# Refining a minibinder against a nuclear transport factor 2 family protein

The target is a nuclear transport factor 2 family protein from Actinomycetota.

Target sequence: MVLCELENALSKDLEEVTRVLNLYIDGAGNGNADCLWSAFHESARWFGSMDGLDYDIDKDGFTALMVETPGNPSSAKIVDIQIAGTAATATVKEEGFWETNSFTNFFTLAFLDGRWQITCKTFAQTGGSRA

Starting binder sequence: SQEEIAEALYAIYRDARRKVENGEGGGKSPDELRDEFLAILEEYKKDPSLSKDQKRLILQVIEVVKSAARRKKRAEAAAQ

In silico complex, binder last:
């Protein structure tokens, strides 16, 4: 009984974290602002470095960027999810997100205000000529 | 290279802003300099000769600079 309850709770958290990651994939891939707003905490940041430009970009910034230059939702694979209570990490790899450009994205998530939210994306370009 | 282009654009802005903050900007404030730089980039992104990748880099710089401005504004509000 206790083991079944633990398995059901973990399954629900995994489903919700996966749903939130898919909102990122749809939002960034299709330039869908509502998906990105739903997936990310109000104070979320994207951190990375690409071609000498250091990214520290807030939710308004990365939403505006992805609406104007959407990626490709078919490029993405969720390759890792780790959940510890109310905290999670995830990895999404994007092969051909912008034509030949590929990325590895590390996410942190937290269960806040009754829902899972992405608090940070840290990324690196892992393929393509526009690294 | 893509890295060289993006780094050069951002370095130009950082150097100009550093000069203004050190009193070498000819009377312009850091906010005025940022707004002028953003206006230049908004015009550059309209150039039809730009590749898709070049336009993306300009958009990336624009949104990084705007995000930094919002951080500064929030920090100033919190200090009041």
């Amino acid at each position: 009984m206790v083991l079944c309850e633990l398995e059901n709770a973990l399954s629900k958290d995994l489903e919700e974290v996966t749903r939130v990651l898919n909102l990122y994939i749809d939002g960034a891939g299709n330039g869908n602002a509502d998906c990105l707003w739903s997936a990310f905490h109000e104070s979320a940041r994207w951190f990375g470095s690409m071609d000498g430009l250091d990214y520290d970009i807030d939710k308004d910034g990365f939403t505006a960027l992805m609406v104007e230059t959407p990626g490709n939702p078919s490029s993405a694979k969720i390759v890792d999810i780790q959940i510890a209570g109310t905290a999670a990490t995830a990895t999404v790899k994007e092969e051909g997100f912008w034509e030949t450009n590929s990325f590895t994205n590390f996410f942190t998530l937290a269960f806040l205000d009754g829902r899972w939210q992405i608090t940070c994306k840290t990324f690196a370009q892992t393929g393509g000529s526009r690294a | 290279s893509q890295e060289e282009i993006a780094e050069a654009l951002y370095a130009i802005y950082r150097d100009a802003r550093r000069k203004v903050e050190n009193g070498e900007g000819g009377g312009k404030s850091p906010d005025e300099l940022r707004d002028e730089f953003l206006a230049i980039l908004e015009e550059y992104k309209k150039d039809p000769s730009l590749s898709k990748d070049q336009k993306r880099l300009i958009l990336q710089v624009i949104e990084v600079v705007k995000s930094a401005a919002r951080r500064k504004k929030r920090a100033e509000a919190a200090a009041q």

All structures and binding outcomes here are computed predictions, and none rests on an experiment.

## Design 1

The binder changes are glutamate 3 to aspartate, glutamate 63 to arginine and serine 67 to asparagine. Under them, the interface is predicted to become far weaker.

In the starting binder, Glu3 has no steady target contact. On its third helix, Glu63 rests against target Gly61 and Leu65, while Ser67 sits against target Ile57 and hydrogen-bonds to the backbone and side chain of target Asp58. The variant cannot be placed reliably, and no single change can be blamed. The starting binder remains the working design.

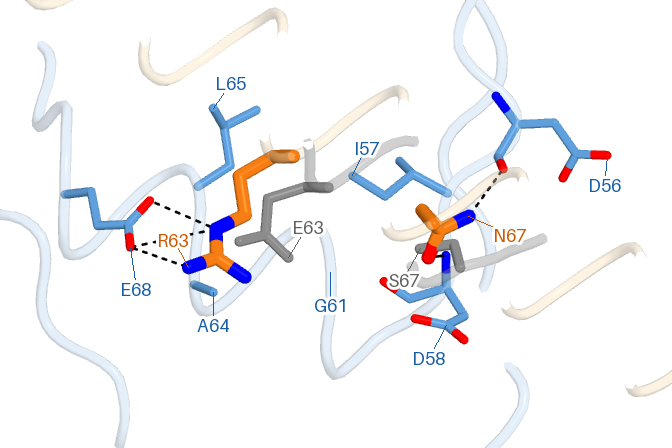
Serine 67 to asparagine and glutamate 63 to arginine, with old side chains gray, new ones orange, and target residues including Ile57, Asp58 and Leu65 blue. Throughout, dashed lines are the polar contacts of just the one model drawn; a bond that most other predictions lack is treated as absent in the text.

## Design 2

With glutamine 2, aspartate 53 and glutamine 60 each changed to arginine, and valine 64 to tyrosine, the binder is expected to underperform the working design.

Binder Arg60 trades a hydrogen bond to target Tyr55 for a salt bridge with target Asp51, and binder Tyr64 lies along target Leu53 to Tyr55. The binder shifts, and its Ser67 loses hold of target Ile57 and Asp58, a loss that may outweigh the new contacts.

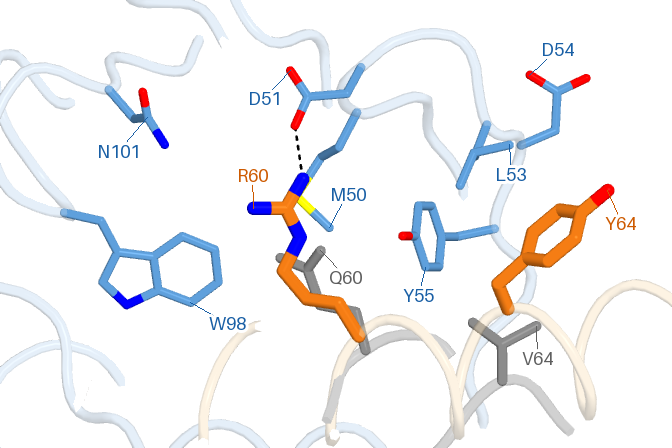
Glutamine 60 to arginine and valine 64 to tyrosine, with target Asp51, Leu53 and Tyr55.

## Design 3

Serine 67 to isoleucine is evaluated alone. Predicted binding is far weaker than for the working design.

No dependable bound structure emerges. Isoleucine lacks the hydroxyl that bonds to target Asp58, and its branched side chain may crowd the site.

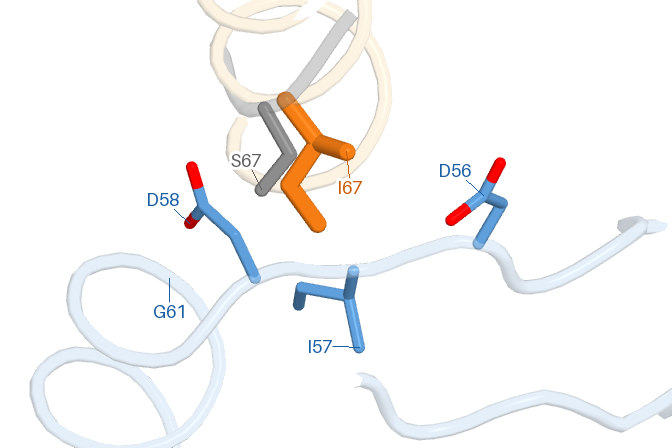
Serine 67 to isoleucine, overlaid on the earlier pose beside target Ile57 and Asp58.

## Design 4

Given lysine 52 to phenylalanine, the variant is expected to bind about as well as the working design.

A salt bridge with target Glu99 gives way to ring contacts with target Thr69 and Trp98, while binder Arg56 and Leu57 reach target Asp51. Gains and losses appear to balance, and the change is not kept.

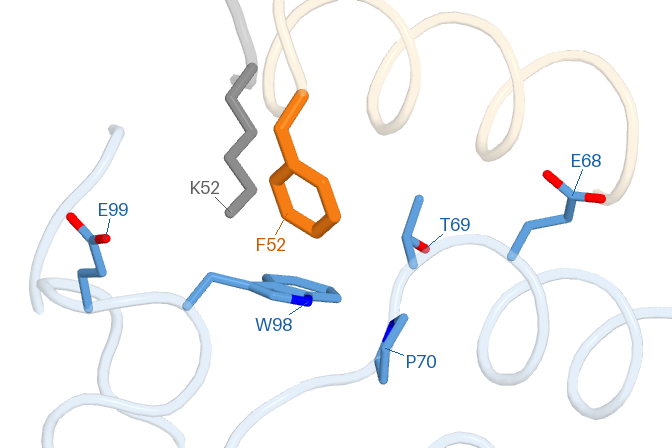
Lysine 52 to phenylalanine, with target Thr69, Trp98 and Glu99.

## Design 5

Under glutamate 4 to aspartate, lysine 45 to methionine, glutamine 60 to lysine and arginine 70 to proline, the modelled interface becomes far weaker.

The binder's placement is uncertain. Its Glu4 and Lys45 had no steady target partners, but Gln60 hydrogen-bonded to target Tyr55 and Arg70 paired with target Asp58. Proline also tends to disrupt helices, so several causes are plausible.

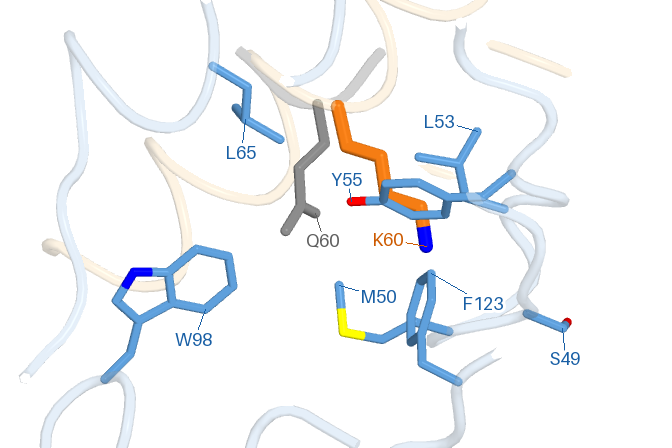
Glutamine 60 to lysine, overlaid on the earlier pose near target Tyr55, Leu65 and Trp98.

## Design 6

As long as it carries arginine 56 to glutamine, the binder is predicted to underperform the working design.

Glutamine preserves the hydrogen bond to target Thr69 and the packing against Thr69 and Trp98, but loses the salt bridge to target Glu99. This suggests that arginine's charged tip helps on this acidic part of the target.

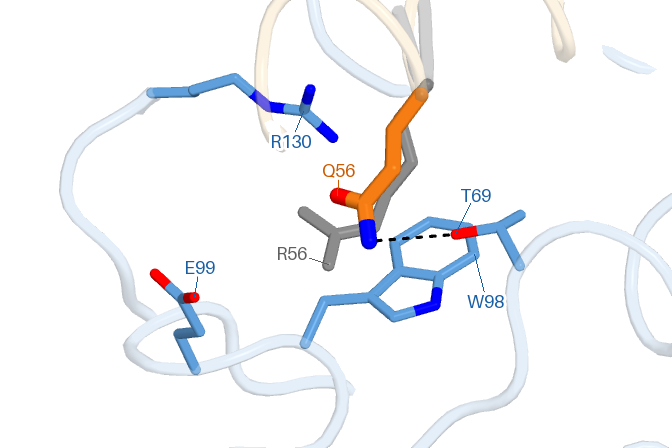
Arginine 56 to glutamine, with target Thr69, Trp98 and Glu99.

## Design 7

The change here is serine 67 to histidine. Computed binding is far weaker than for the working design.

The variant finds no reliable position. Histidine can form hydrogen bonds, so polarity alone seems insufficient beside target Ile57 and Asp58; serine's small size probably matters too.

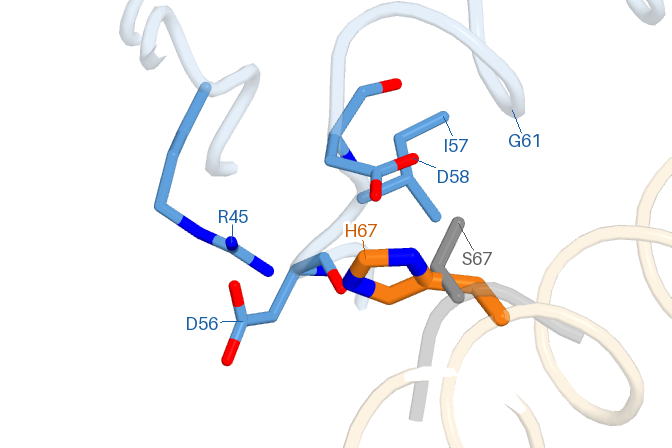
Serine 67 to histidine, with target Asp56, Ile57 and Asp58.

## Design 8

Given serine 67 to tryptophan, binding is expected to fall far short of the working design.

Again the bound arrangement is uncertain. Aliphatic, polar and aromatic replacements all fare badly, and all are larger than serine, consistent with a tight space against the target backbone at Asp58.

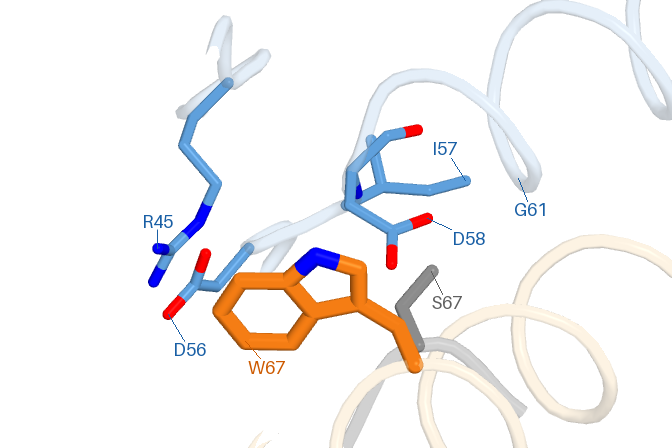
Serine 67 to tryptophan, overlaid on the earlier pose beside target Ile57, Asp58 and Gly61.

## Design 9

Under glutamine 2 to lysine, arginine 56 to tyrosine and glutamine 60 to phenylalanine, the interface is predicted to weaken.

The new contacts cannot be read with confidence. Chemically, tyrosine cannot reproduce the salt bridge to target Glu99, nor phenylalanine the hydrogen bond to target Tyr55. Either loss could contribute.

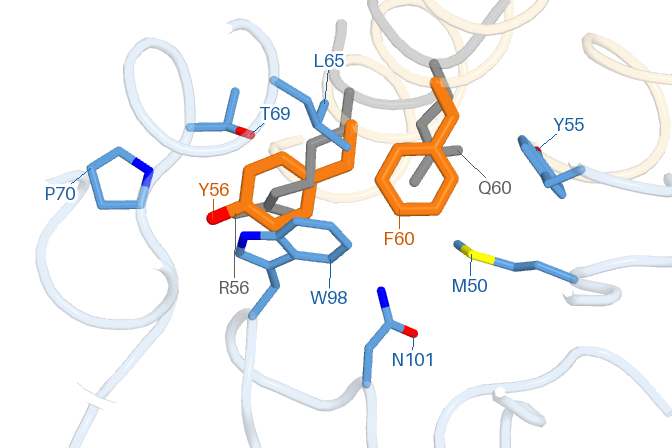
Glutamine 60 to phenylalanine and arginine 56 to tyrosine, with target Tyr55, Thr69 and Trp98.

## Design 10

With glutamine 54 to tryptophan, arginine 56 to lysine and leucine 59 to histidine included, the binder is expected to underperform the working design by a wide margin.

No convincing complex results. Lysine keeps the charge but lacks the flat guanidinium group of binder Arg56, and histidine replaces a leucine that rested on target Glu68. Binder Gln54 had no steady target contact. The effects cannot be separated.

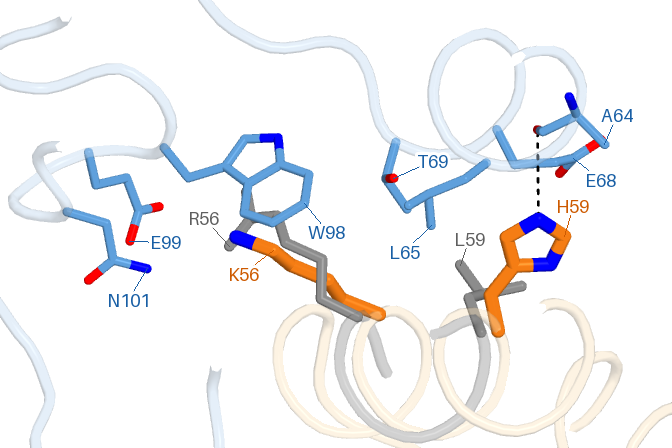
Arginine 56 to lysine and leucine 59 to histidine, with target Glu68, Trp98 and Glu99.

## Design 11

Tyrosine 10 to glutamine, on the first helix, is evaluated next. This binder is predicted to bind more strongly than the working design.

Both side chains touch target Leu53. Elsewhere, binder Arg71 stops pressing against target Arg45, which might ease repulsion, but the contacts do not clearly explain the gain. This variant becomes the working design.

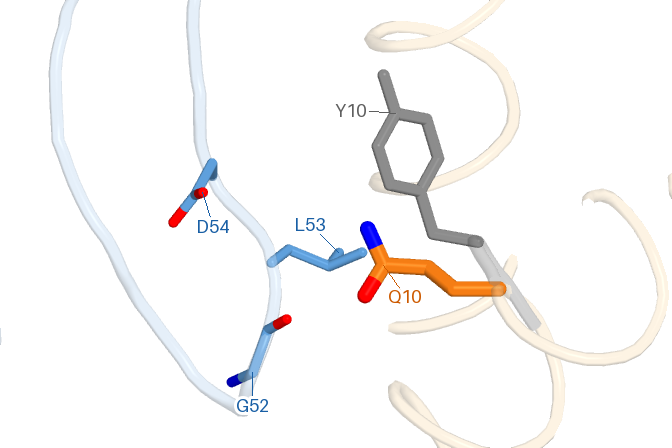
Tyrosine 10 to glutamine, with target Gly52, Leu53 and Asp54.

## Design 12

Given isoleucine 12 to leucine, aspartate 53 to phenylalanine, glutamate 63 to glutamine and valine 64 to leucine, the variant is expected to surpass the working design in binding.

Where valine met only target Tyr55, binder Leu64 also reaches target Leu53 and Ile57, covering more of a hydrophobic strand. Binder Phe53 only grazes target Asp51 but removes a negative charge near target Glu99. Binder Gln63 adds contact with target Ala64, while Leu12 has no steady partner. Binder Gln10 switches to a hydrogen bond with the target Asp51 backbone.

Fuller packing and less repulsion are both plausible, though no change is isolated. All four are carried into the new working design.

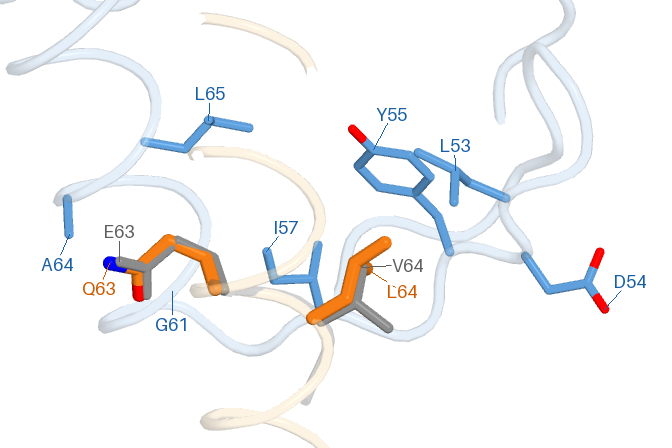
Glutamate 63 to glutamine and valine 64 to leucine, with target Leu53, Tyr55, Ile57 and Ala64.

## Design 13

Under arginine 56 to lysine, glutamine 63 to threonine and arginine 70 to tyrosine, the computed interface becomes far weaker.

The binder no longer settles reliably. Tyrosine cannot keep the salt bridge to target Asp58, threonine may be too short to span target Gly61, Ala64 and Leu65, and lysine may fit target Trp98 less well.

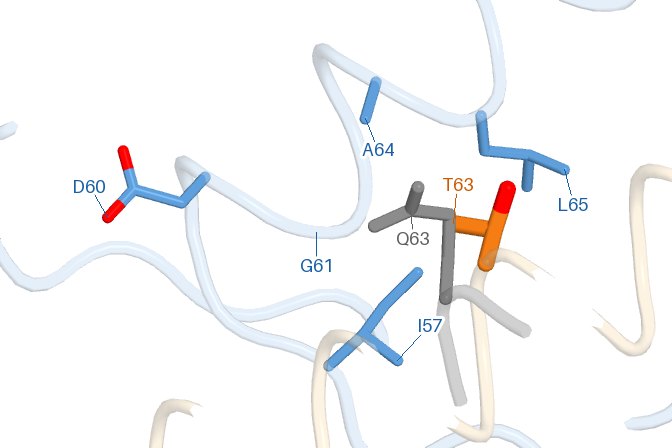
Glutamine 63 to threonine, with target Gly61, Ala64 and Leu65.

## Design 14

With glutamine 10 to arginine as its only change, the binder is predicted to track the working design closely.

Arginine keeps the hydrogen bond to the target Asp51 backbone and also lies against target Gly52 and Leu53. The extra contact brings no clear benefit, so the working design keeps Gln10.

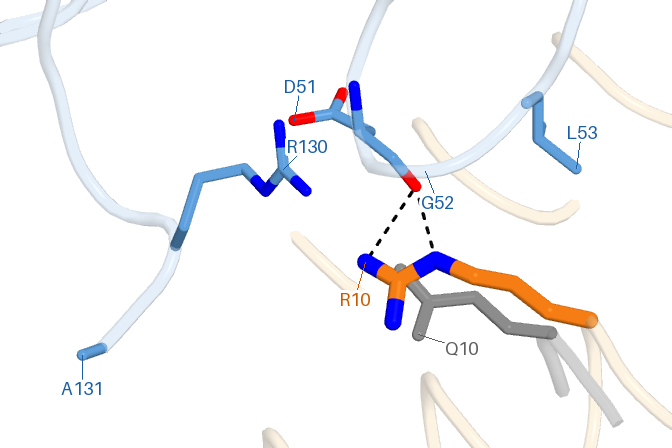
Glutamine 10 to arginine, with target Asp51, Gly52 and Leu53.

## Design 15

Glutamine 10 to arginine, leucine 59 to phenylalanine and leucine 64 to valine are evaluated together. Predicted binding is weaker than for the working design.

Binder Phe59 leaves target Thr69 for Ala64 and Leu65, still touching Glu68. Binder Val64 retains target Tyr55 but loses Leu53 and Ile57. Since Arg10 alone makes little difference, the cost probably lies at binder position 59, 64 or both.

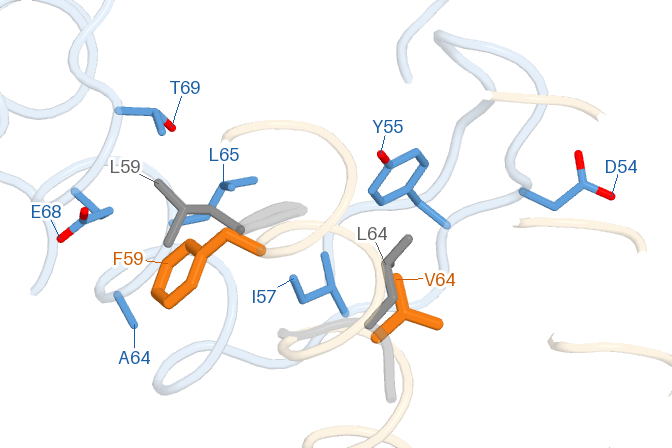
Leucine 64 to valine and leucine 59 to phenylalanine, with target Tyr55, Ile57 and Glu68.

## Design 16

Given alanine 8 to leucine, glutamine 10 to arginine, leucine 59 to glutamate and leucine 64 to valine, binding is expected to fall short of the working design.

Binder Leu8 makes no steady target contact, Val64 again reaches only target Tyr55, and Glu59 brings a like charge close to target Glu68. Thinner packing and repulsion may both contribute.

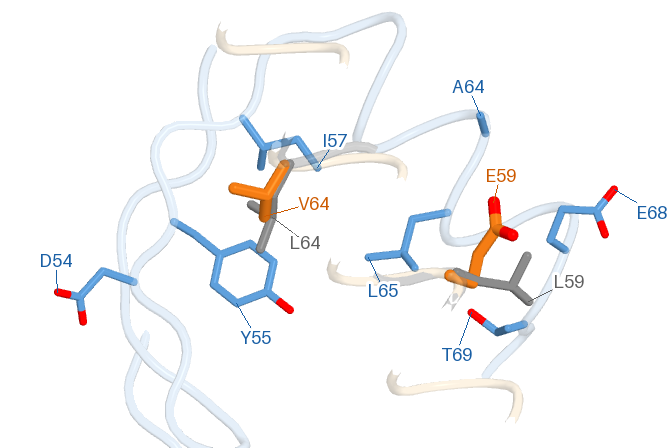
Leucine 59 to glutamate and leucine 64 to valine, with target Tyr55, Leu65 and Glu68.

## Design 17

Under glutamine 10 to lysine, lysine 45 to arginine, arginine 56 to leucine and glutamine 60 to tyrosine, the interface is predicted to become far weaker.

In the working design, Lys45 pairs with target Glu68, Arg56 lies against target Thr69 and Trp98, and Gln60 nestles among target Leu53, Tyr55 and Leu65. The variant has no trustworthy placement. Like design 9, it replaces both Arg56 and Gln60, making these the likelier causes.

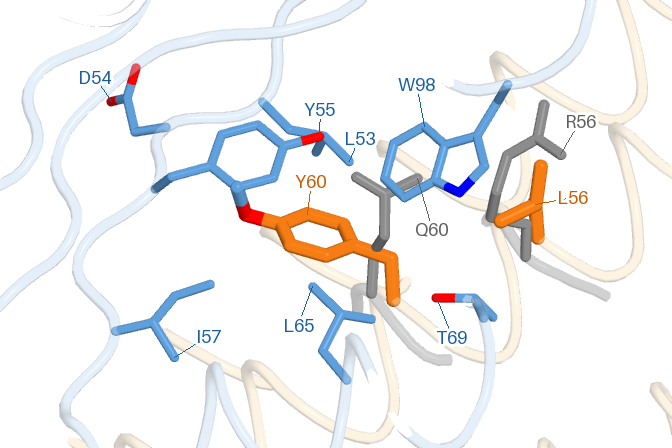
Glutamine 60 to tyrosine and arginine 56 to leucine, with target Tyr55, Leu65 and Trp98.

## Design 18

As long as glutamine 2 to serine, glutamine 10 to arginine and isoleucine 62 to lysine are included, the binder is predicted to outbind the working design by a wide margin.

Binder Lys62 forms a salt bridge with target Glu68, where isoleucine had no steady contact. Binder Arg10 behaves as in design 14, Tyr13 and Arg17 gain hydrogen bonds to the target Asp54 backbone, and Ser2 has no lasting partner.

Because Arg10 alone is about neutral, the new salt bridge is an attractive explanation, but Lys62 is not tested separately and the changes may cooperate. All three enter the working design.

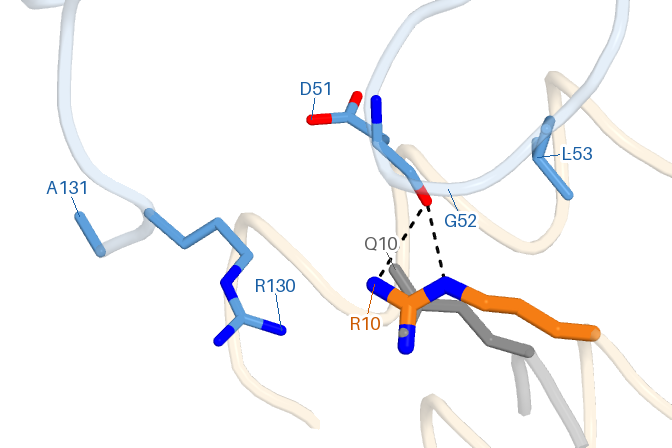
Glutamine 10 to arginine, beside target Asp51, Gly52 and Leu53.

## Design 19

Phenylalanine 53 to glutamate is evaluated alone. This binder is predicted to bind about as strongly as the working design.

Phenylalanine rests on target Asp51 and Arg130, whereas glutamate touches target Ala131 and approaches the like-charged Glu99. Binder Arg56 regains its bonds to target Thr69 and Glu99, perhaps offsetting the repulsion. The change is not kept.

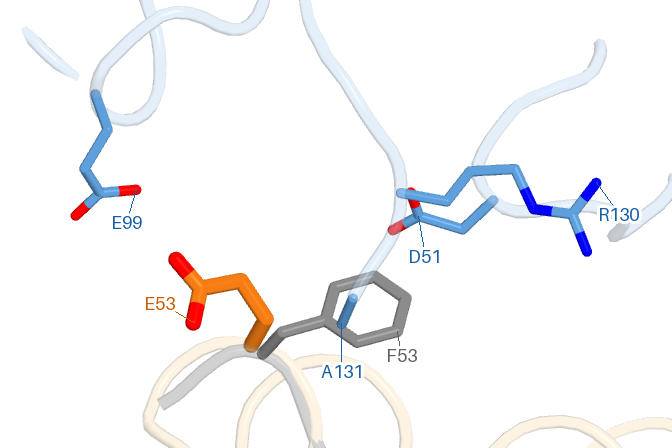
Phenylalanine 53 to glutamate, with target Asp51, Glu99, Arg130 and Ala131.

## What the target wants from a binder

The best binder overall is design 18, with a confidently modelled interface and far stronger predicted binding than the start. It carries Ser2, Arg10, Leu12, Phe53, Lys62, Gln63 and Leu64.

Final binder sequence: SSEEIAEALRALYRDARRKVENGEGGGKSPDELRDEFLAILEEYKKDPSLSKFQKRLILQVKQLVKSAARRKKRAEAAAQ

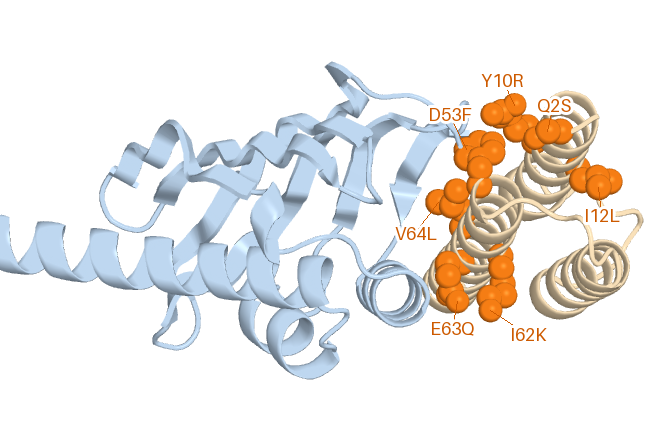
The whole final complex, with the target pale blue, the binder pale orange, and side chains that differ from the start as orange spheres.

The predictions favor an interface carried by the binder's third helix. At its center, Leu64 covers target Leu53, Tyr55 and Ile57, while Gln60 combines packing with hydrogen bonds to target Asp51 and Tyr55. Binder Leu59 and Gln63 lie along the target helix, and the small hydroxyl side chain of Ser67 meets target Asp58. From the first helix, Arg10, Tyr13 and Arg17 supply hydrogen bonds to the target backbone.

Around this center, the predictions favor positive side chains facing the target's acidic ones: binder Lys52 with target Glu99, Arg56 with Asp51, Lys62 with Glu68, Arg70 with Asp58, and Arg71 with Asp56. Binder positions 52 and 53 tolerate the alternatives tried.

The clearest things to avoid are a larger side chain at binder position 67 and the loss of arginine at 56, both tested alone. Replacing binder Leu59, Gln60 or Arg70, or shortening Leu64, also accompanies weaker predicted binding, although that evidence comes only from combined changes.